User: The target is a Ras-associating domain-containing protein from Psathyrellaceae.

Target sequence: MPSASHNPLPLVRIVATWNGEEYAIVDLTGTCAGSKIRDQILYKLQVPLESRADYFIYLSEIGSLAIGTPLNDEQLYYVCAERGDPSGSLKFFVSKSAYM

Starting minibinder: PPGETEAERERRLRREYMRVFDRKAKRFLEEYAELANDPNTDIRFRITVDGGDRARVYAYIKNADGSRTVLELQ

The two are predicted to dock like this:
């Protein structure tokens, strides 16, 4: 089943990192599905298309690089819709291992 | 702080560095919104720590024309 399509996101920019030192800015404005949000994040972090299934996206907070469990596509859309802003306050951590 | 373990110190410093990052990145995105919206531009932030344990934040910008700019965020 393809990911559900939702209302397009308003003006939302997030920042994402795989190493805690370099952060890519991702403009998610107009994106309507969590699968597309995931694709944009991984593209900006230079993850090759063929490797993307191996990567997991976590929320990141000040003080904690990764929190909680990896986000699925529905969770990714809704966290961006509920907590996203134009100033990059919403942060994600991307990792190749689900239990690191 | 007295009684702080090394692990606690490391977490505290990381929080301080991330607060500096968050503030400077927000200011950059507000000031340079048109650049941040340009799909042909790539912007990355990088955090470094100087010898005085102060976080410095840089924006690495690949402009639409292919030129590159490095800017220390204020």
């Amino acid at each position: 089943m393809p990911s559900a399509s939702h209302n397009p996101l308003p003006l939302v920019r997030i920042v994402a990192t795989w190493n805690g030192e370099e952060y890519a800015i991702v403009d998610l404005t107009g994106t309507c599905a969590g699968s597309k949000i995931r694709d944009q994040i991984l593209y900006k972090l230079q993850v090759p298309l063929e490797s993307r299934a191996d990567y997991f996206i976590y929320l990141s907070e000040i003080g904690s690089l990764a929190i909680g469990t990896p986000l699925n596509d529905e969770q990714l859309y809704y966290v961006c819709a509920e907590r996203g802003d134009p100033s990059g306050s919403l942060k994600f951590f991307v990792s190749k291992s689900a239990y690191m | 702080p007295p009684g702080e373990t090394e692990a606690e110190r490391e977490r505290r410093l990381r929080r301080e560095y991330m607060r500096v990052f968050d503030r400077k990145a927000k200011r950059f995105l507000e000031e340079y919104a048109e650049l941040a919206n340009d799909p042909n531009t790539d912007i990355r932030f990088r955090i470094t720590v100087d010898g005085g344990d102060r976080a410095r934040v840089y924006a690495y910008i690949k402009n639409a024309d292919g030129s590159r700019t490095v800017l220390e965020l204020q």

Reply: All structures and binding outcomes here are computer predictions, not measurements.

User: What happens with the binder edits Arg19 to Ile in the first helix, plus Arg44 to Glu and Phe45 to Tyr in the first strand?

Reply: This variant is predicted to bind much more weakly. Position 19 leaves target Ile62, and position 44 loses its salt bridge to target Glu22, which a glutamate would likely repel. Tyr45 still touches target Ile25 but gives up Val15 and the backbone hydrogen bond to Tyr23. The edits' individual effects cannot be separated.

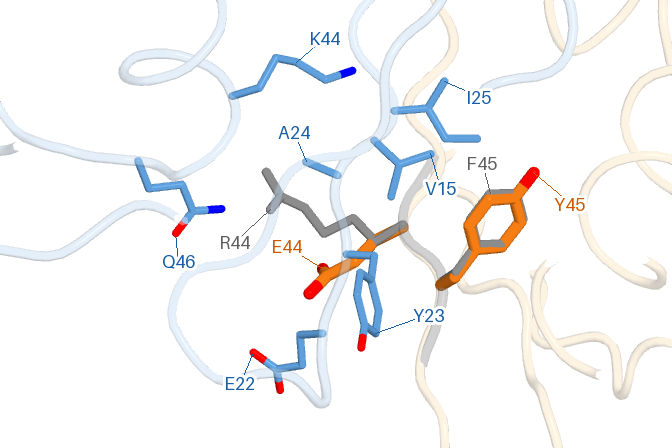
Phe45 to Tyr and Arg44 to Glu near target Glu22, Tyr23 and Ile25, with old side chains gray, new ones orange and target residues blue. The close-ups each come from a single predicted structure, whose polar contacts are dashed; the text follows the consensus of the predictions, so the two can differ.

User: And Phe45 to Ile alone?

Reply: It is a better predicted binder and becomes the parent sequence. Ile45 lets go of target Val15 but keeps the Ile25 contact and the backbone bond to Tyr23. Binder Arg14 gains a hydrogen bond to Tyr23, while binder Arg19 leaves Ile62. A compact, beta-branched side chain may suit this strand pairing better than a ring.

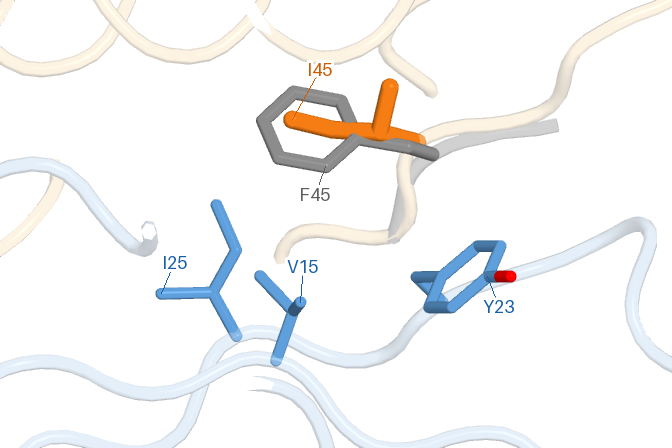
Phe45 to Ile beside target Val15, Tyr23 and Ile25.

User: Next, Phe21 to Glu, Lys26 to Val and Leu29 to Ala, all in the first helix?

Reply: Predicted binding is far weaker, with no reliable placement on the target. In the parent sequence, Phe21 rests against target Tyr23 and Lys91, Lys26 against Ser87, and Leu29 against Ile25 and Ser87. Charging or shortening these side chains probably strips away nonpolar packing.

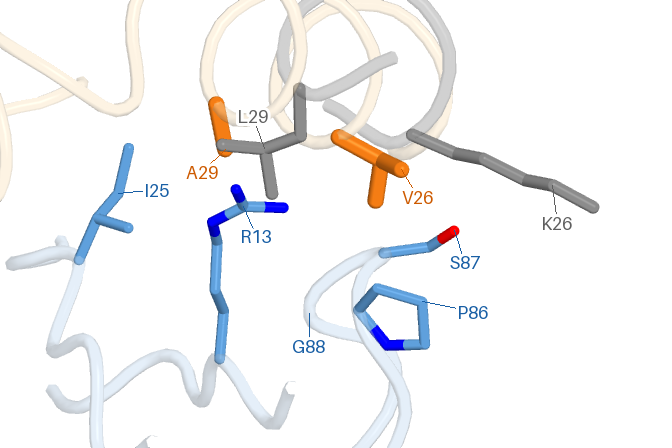
Leu29 to Ala and Lys26 to Val near target Ile25 and Ser87.

User: What about Leu29 to Glu with neighboring Glu30 to Asp?

Reply: The result is a much poorer predicted binder, with no dependable bound structure. Glu30 only grazes target Ser87, so the likelier cause is replacing Leu29 with a charge beside the target's hydrophobic Ile25.

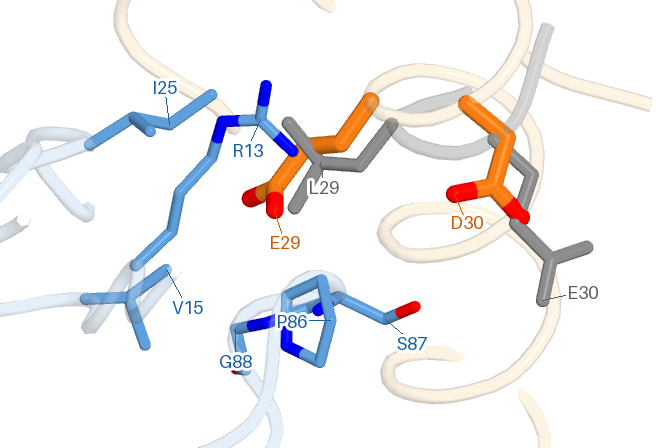
Leu29 to Glu and Glu30 to Asp near target Ile25 and Ser87.

User: Phe21 to Tyr together with Arg44 to Gln?

Reply: The pair is predicted to bind far more weakly, and its position is uncertain. Arg44 pairs with target Glu22, touches Ala24 and hydrogen-bonds to the Lys44 backbone; glutamine lacks its charge and reach. Tyr21 adds a hydroxyl where phenylalanine meets target Tyr23 and Lys91. Either could be responsible.

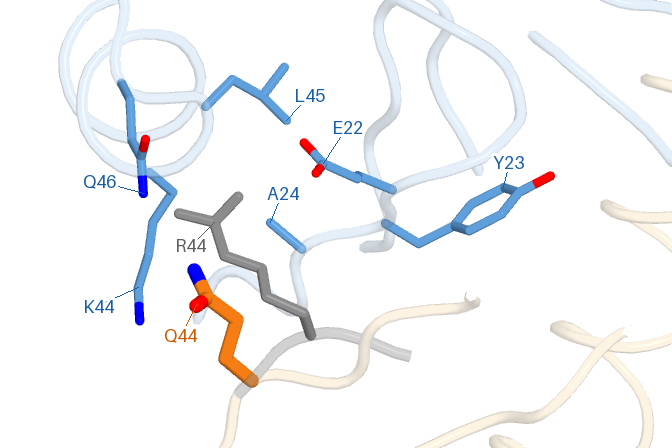
Arg44 to Gln near target Glu22, Ala24 and Lys44.

User: How does Asp42 to Glu, in the first strand, fare?

Reply: It is a poorer predicted binder. The salt bridge to target Lys44 fades to a glancing contact. Binder Thr41 also loses its hydrogen bond to that lysine, and binder Arg44 its salt bridge to target Glu22. The charge is unchanged, so length seems to matter.

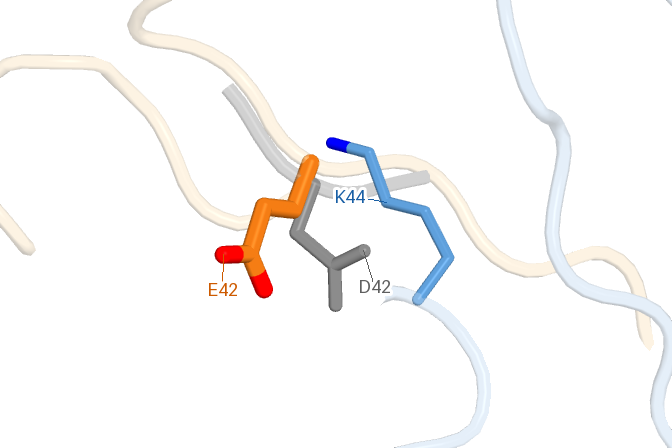
Asp42 to Glu beside target Lys44.

User: Suppose Met18 to Phe and Lys26 to Glu in the first helix accompany Arg44 to Ser?

Reply: Binding is predicted to be much weaker, without a trustworthy arrangement of the chains. Flexible Met18 fits among target Tyr23, Ile62 and Lys91, where a rigid ring may not. The other edits reverse the charge beside target Ser87 and remove the arginine facing Glu22, so the cause stays open.

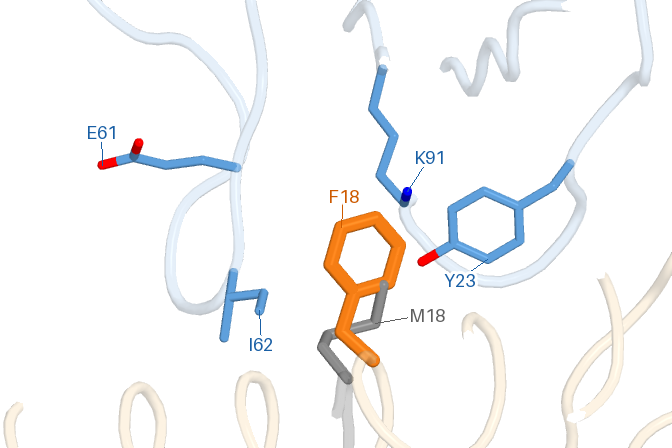
Met18 to Phe among target Tyr23, Ile62 and Lys91.

User: And Asp22 to Glu, in the same helix?

Reply: This one is predicted to bind far more weakly. The glutamate keeps the salt bridge to target Lys91 and adds contact with Ile62, but binder Arg14 loses its hydrogen bonds to target Gly20 and Tyr23. The extra length may nudge the helix out of position.

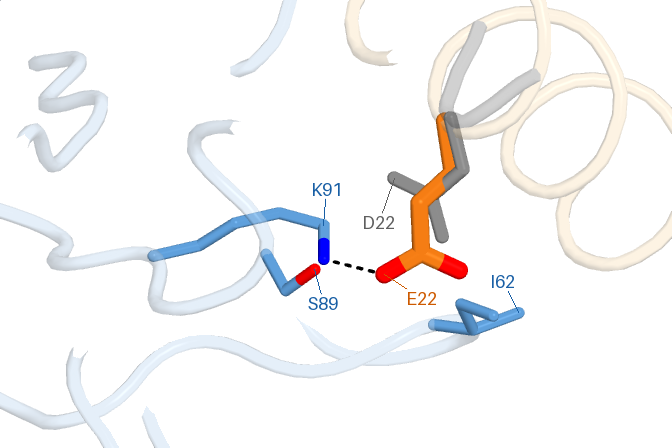
Asp22 to Glu near target Ile62 and Lys91.

User: What of Glu30 to Tyr, with Ala36 to Phe in the second helix?

Reply: Together they make a poorer predicted binder. Position 30 loses its light touch on target Ser87, while Phe36 keeps Arg13 and reaches Ile25. Binder Arg14 again loses its bonds to target Gly20 and Tyr23, suggesting the added bulk shifts the binder.

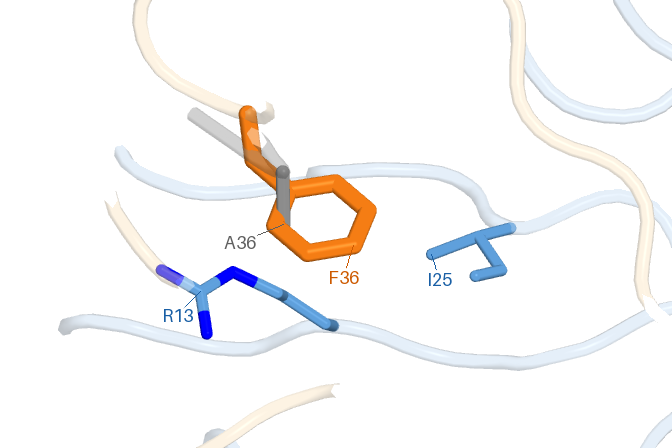
Ala36 to Phe beside target Arg13 and Ile25.

User: What does Arg14 to Glu, in the first helix, do?

Reply: The variant is a much poorer predicted binder. Arginine donates hydrogen bonds to the target's Gly20 backbone and Tyr23, whereas the shorter, acidic glutamate merely brushes Gly63. Binder Arg46 gains contact with target Glu22, apparently too little to compensate.

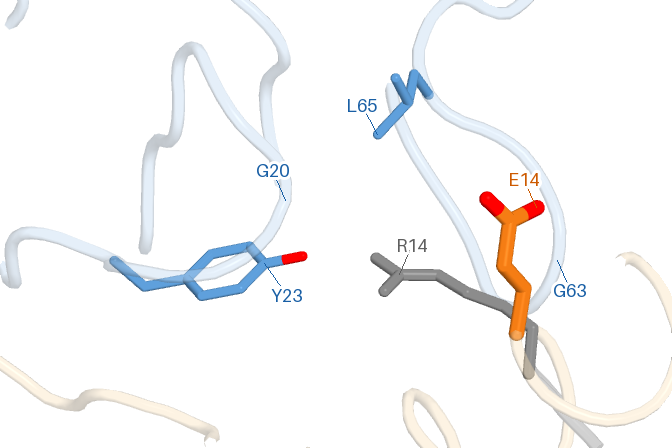
Arg14 to Glu near target Gly20, Tyr23 and Gly63.

User: Then Arg14 to Ala, Ala36 to Leu and, in the first strand, Ile43 to Tyr?

Reply: These are predicted to bind much more weakly, with no credible docked structure. Alanine cannot supply Arg14's hydrogen bonds. Leucine adds bulk by target Arg13, and tyrosine may crowd target Ile25, with which Ile43 packs and pairs backbones. Any of these could contribute.

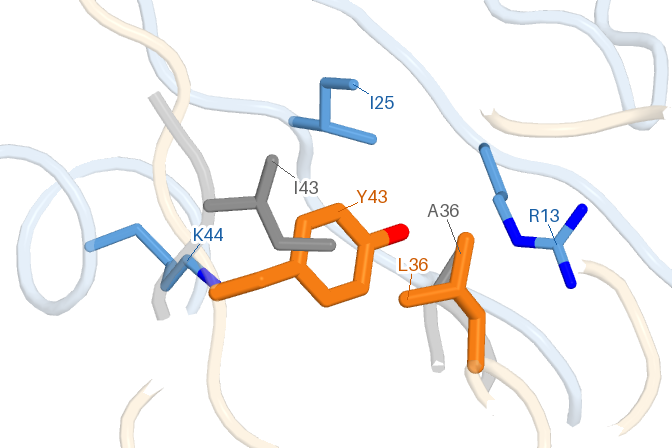
Ile43 to Tyr and Ala36 to Leu near target Arg13 and Ile25.

User: How about Arg15 to Lys, Phe21 to Ile and Lys26 to Asn along the first helix?

Reply: Again the prediction is far weaker binding and an unsettled placement. The original residues lie against target Ile62, Tyr23 with Lys91, and Ser87, respectively. Each replacement is smaller, so together they may leave the helix poorly seated.

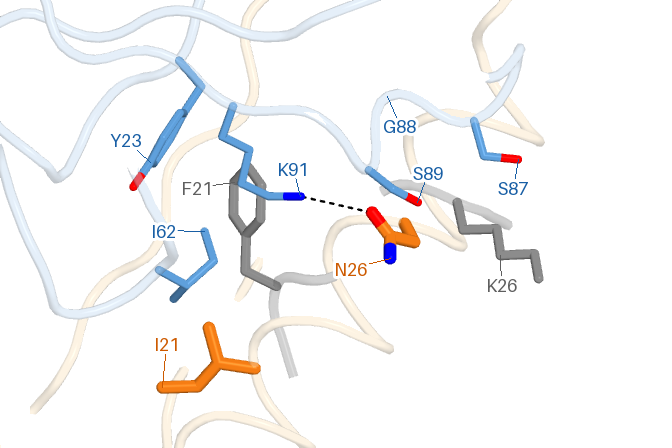
Lys26 to Asn and Phe21 to Ile near target Tyr23, Ser87 and Lys91.

User: And Glu30 to Asp by itself?

Reply: Predicted binding is essentially unchanged, and the parent sequence stays. Either acid only skims target Ser87. This points to Leu29 to Glu as the damaging edit in the earlier pair.

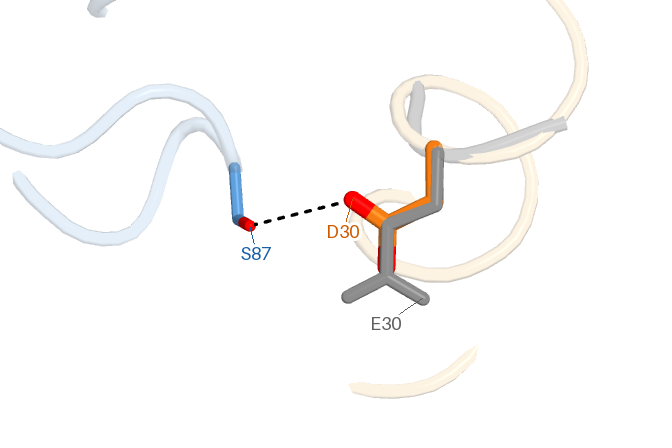
Glu30 to Asp beside target Ser87.

User: What about Ile43 to Phe and Ile47 to Asn in the first strand?

Reply: They give a far poorer predicted binder. Phe43 still touches target Ile25 but loses the backbone bond, while Asn47 keeps its backbone bond to target Glu21 but loses the packing. Binder Tyr60 gains a hydrogen bond to target Glu22, yet binder Arg14 and Met18 both leave Tyr23. The isoleucines may hold the strand in shape.

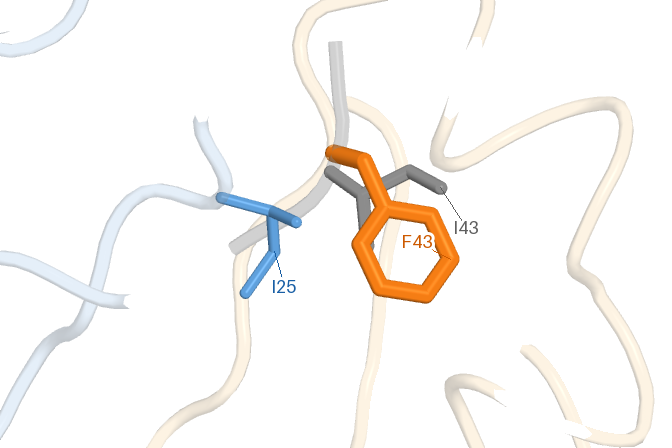
Ile43 to Phe beside target Ile25.

User: Ala25 to Lys in the first helix, with Lys62 to Thr in the second strand?

Reply: This variant is predicted to bind more tightly and becomes the parent sequence. Ala25 hardly reaches target Ser87, but lysine lays its chain against Val15 and hydrogen-bonds to the Ser87 and Gly88 backbone. Binder Thr41 loses its bond to target Lys44. Position 62 has no lasting contact either way, so Lys25 is the likelier contributor, though it is not tested alone.

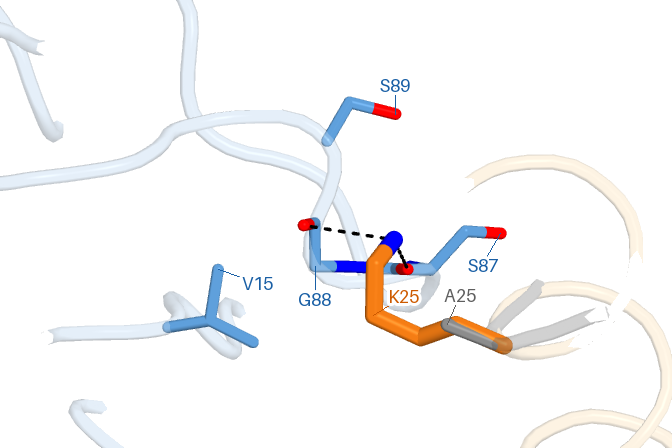
Ala25 to Lys near target Val15, Ser87 and Gly88.

User: What follows from Leu29 to Met and Arg44 to Asp?

Reply: Much weaker binding is predicted, with no convincing bound arrangement. Methionine may fit less snugly than leucine among target Arg13, Ile25 and Ser87, and aspartate would face the like-charged target Glu22. Every variant replacing Arg44 fares badly, but always alongside other edits.

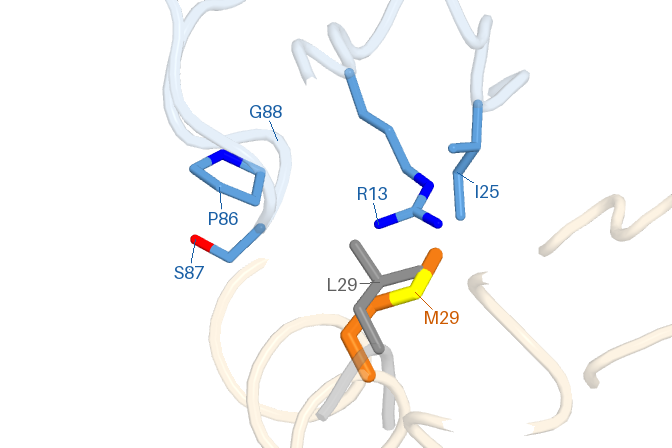
Leu29 to Met among target Arg13, Ile25 and Ser87.

User: And Glu16 to Arg in the first helix, with Arg46 to Lys in the first strand?

Reply: Predicted binding stays about level, so neither edit is kept. Position 16 makes no stable contact before or after. Arg46's salt bridge to target Glu22 gives way to faint contact with Glu21 and Glu22, suggesting that bridge is dispensable.

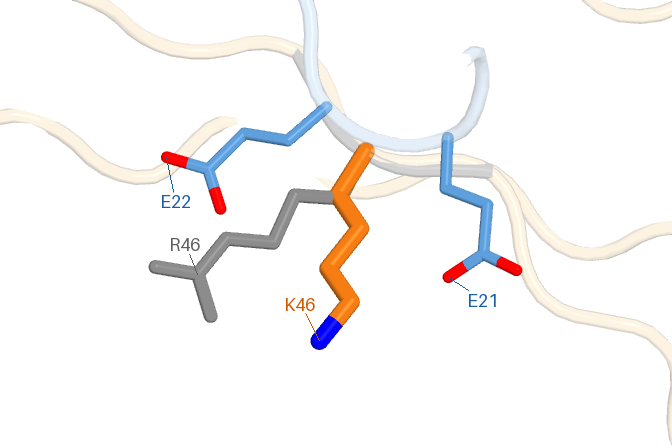
Arg46 to Lys near target Glu21 and Glu22.

User: What about Glu16 to Arg with Gly52 to Asn in a loop and Tyr60 to Asp in the second strand?

Reply: This is a better predicted binder, and all three edits are kept. None of these positions holds a persistent target contact, old or new, and binder Arg46 loses its salt bridge to target Glu22. The contacts do not explain the gain.

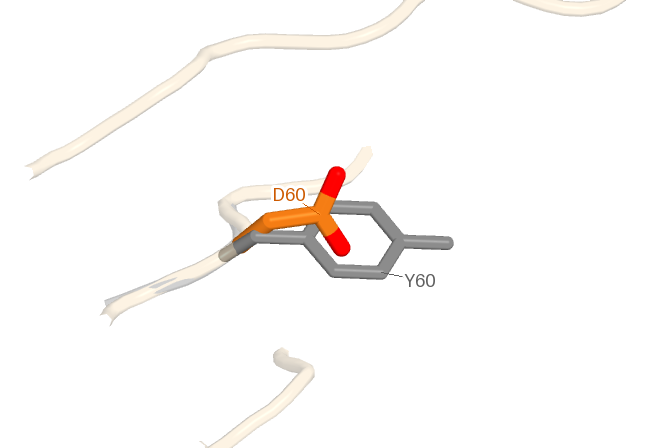
Tyr60 to Asp, with no target residue close enough to be drawn.

User: Which design is best overall, and what does this target want?

Reply: That last variant, predicted to bind far more tightly than the start: PPGETEAERERRLRRRYMRVFDRKKKRFLEEYAELANDPNTDIRIRITVDGNDRARVYADITNADGSRTVLELQ

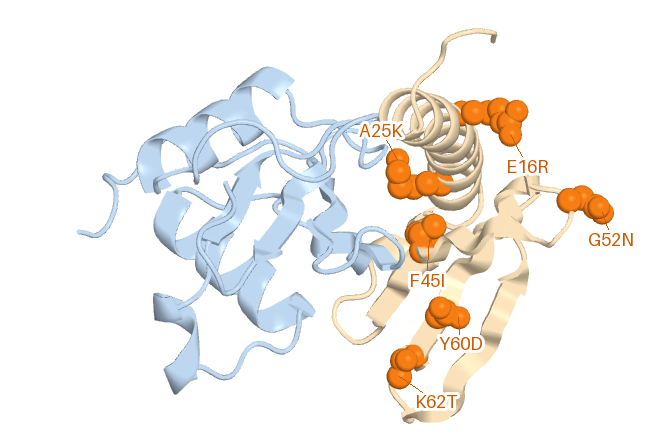
The final complex, with the target pale blue, the binder pale orange and side chains changed from the start as orange spheres.

The predictions favor a binder strand paired with the target's backbone, with isoleucines at 43, 45 and 47 bonding to target Ile25, Tyr23 and Glu21. Alongside them, short, acidic Asp42 meets target Lys44, and Arg44 lies over target Glu22 and Ala24.

On the first helix, they favor nonpolar Met18 and Phe21 against target Tyr23 and Lys91, and Leu29 against target Ile25. Long, basic side chains reach the target's loops: Arg14 to Gly20, Arg15 to Ile62, and Lys25 and Lys26 to Ser87. Short Asp22 pairs with target Lys91. Several of these preferences rest only on combined edits.

The predictions disfavor lengthening binder Asp22 or Asp42, acids at 14 or 29 and probably 44, and, less certainly, aromatic rings at 36, 43 or 45. Binder positions 16 and 46 appear more tolerant, and 30 accepts either acid.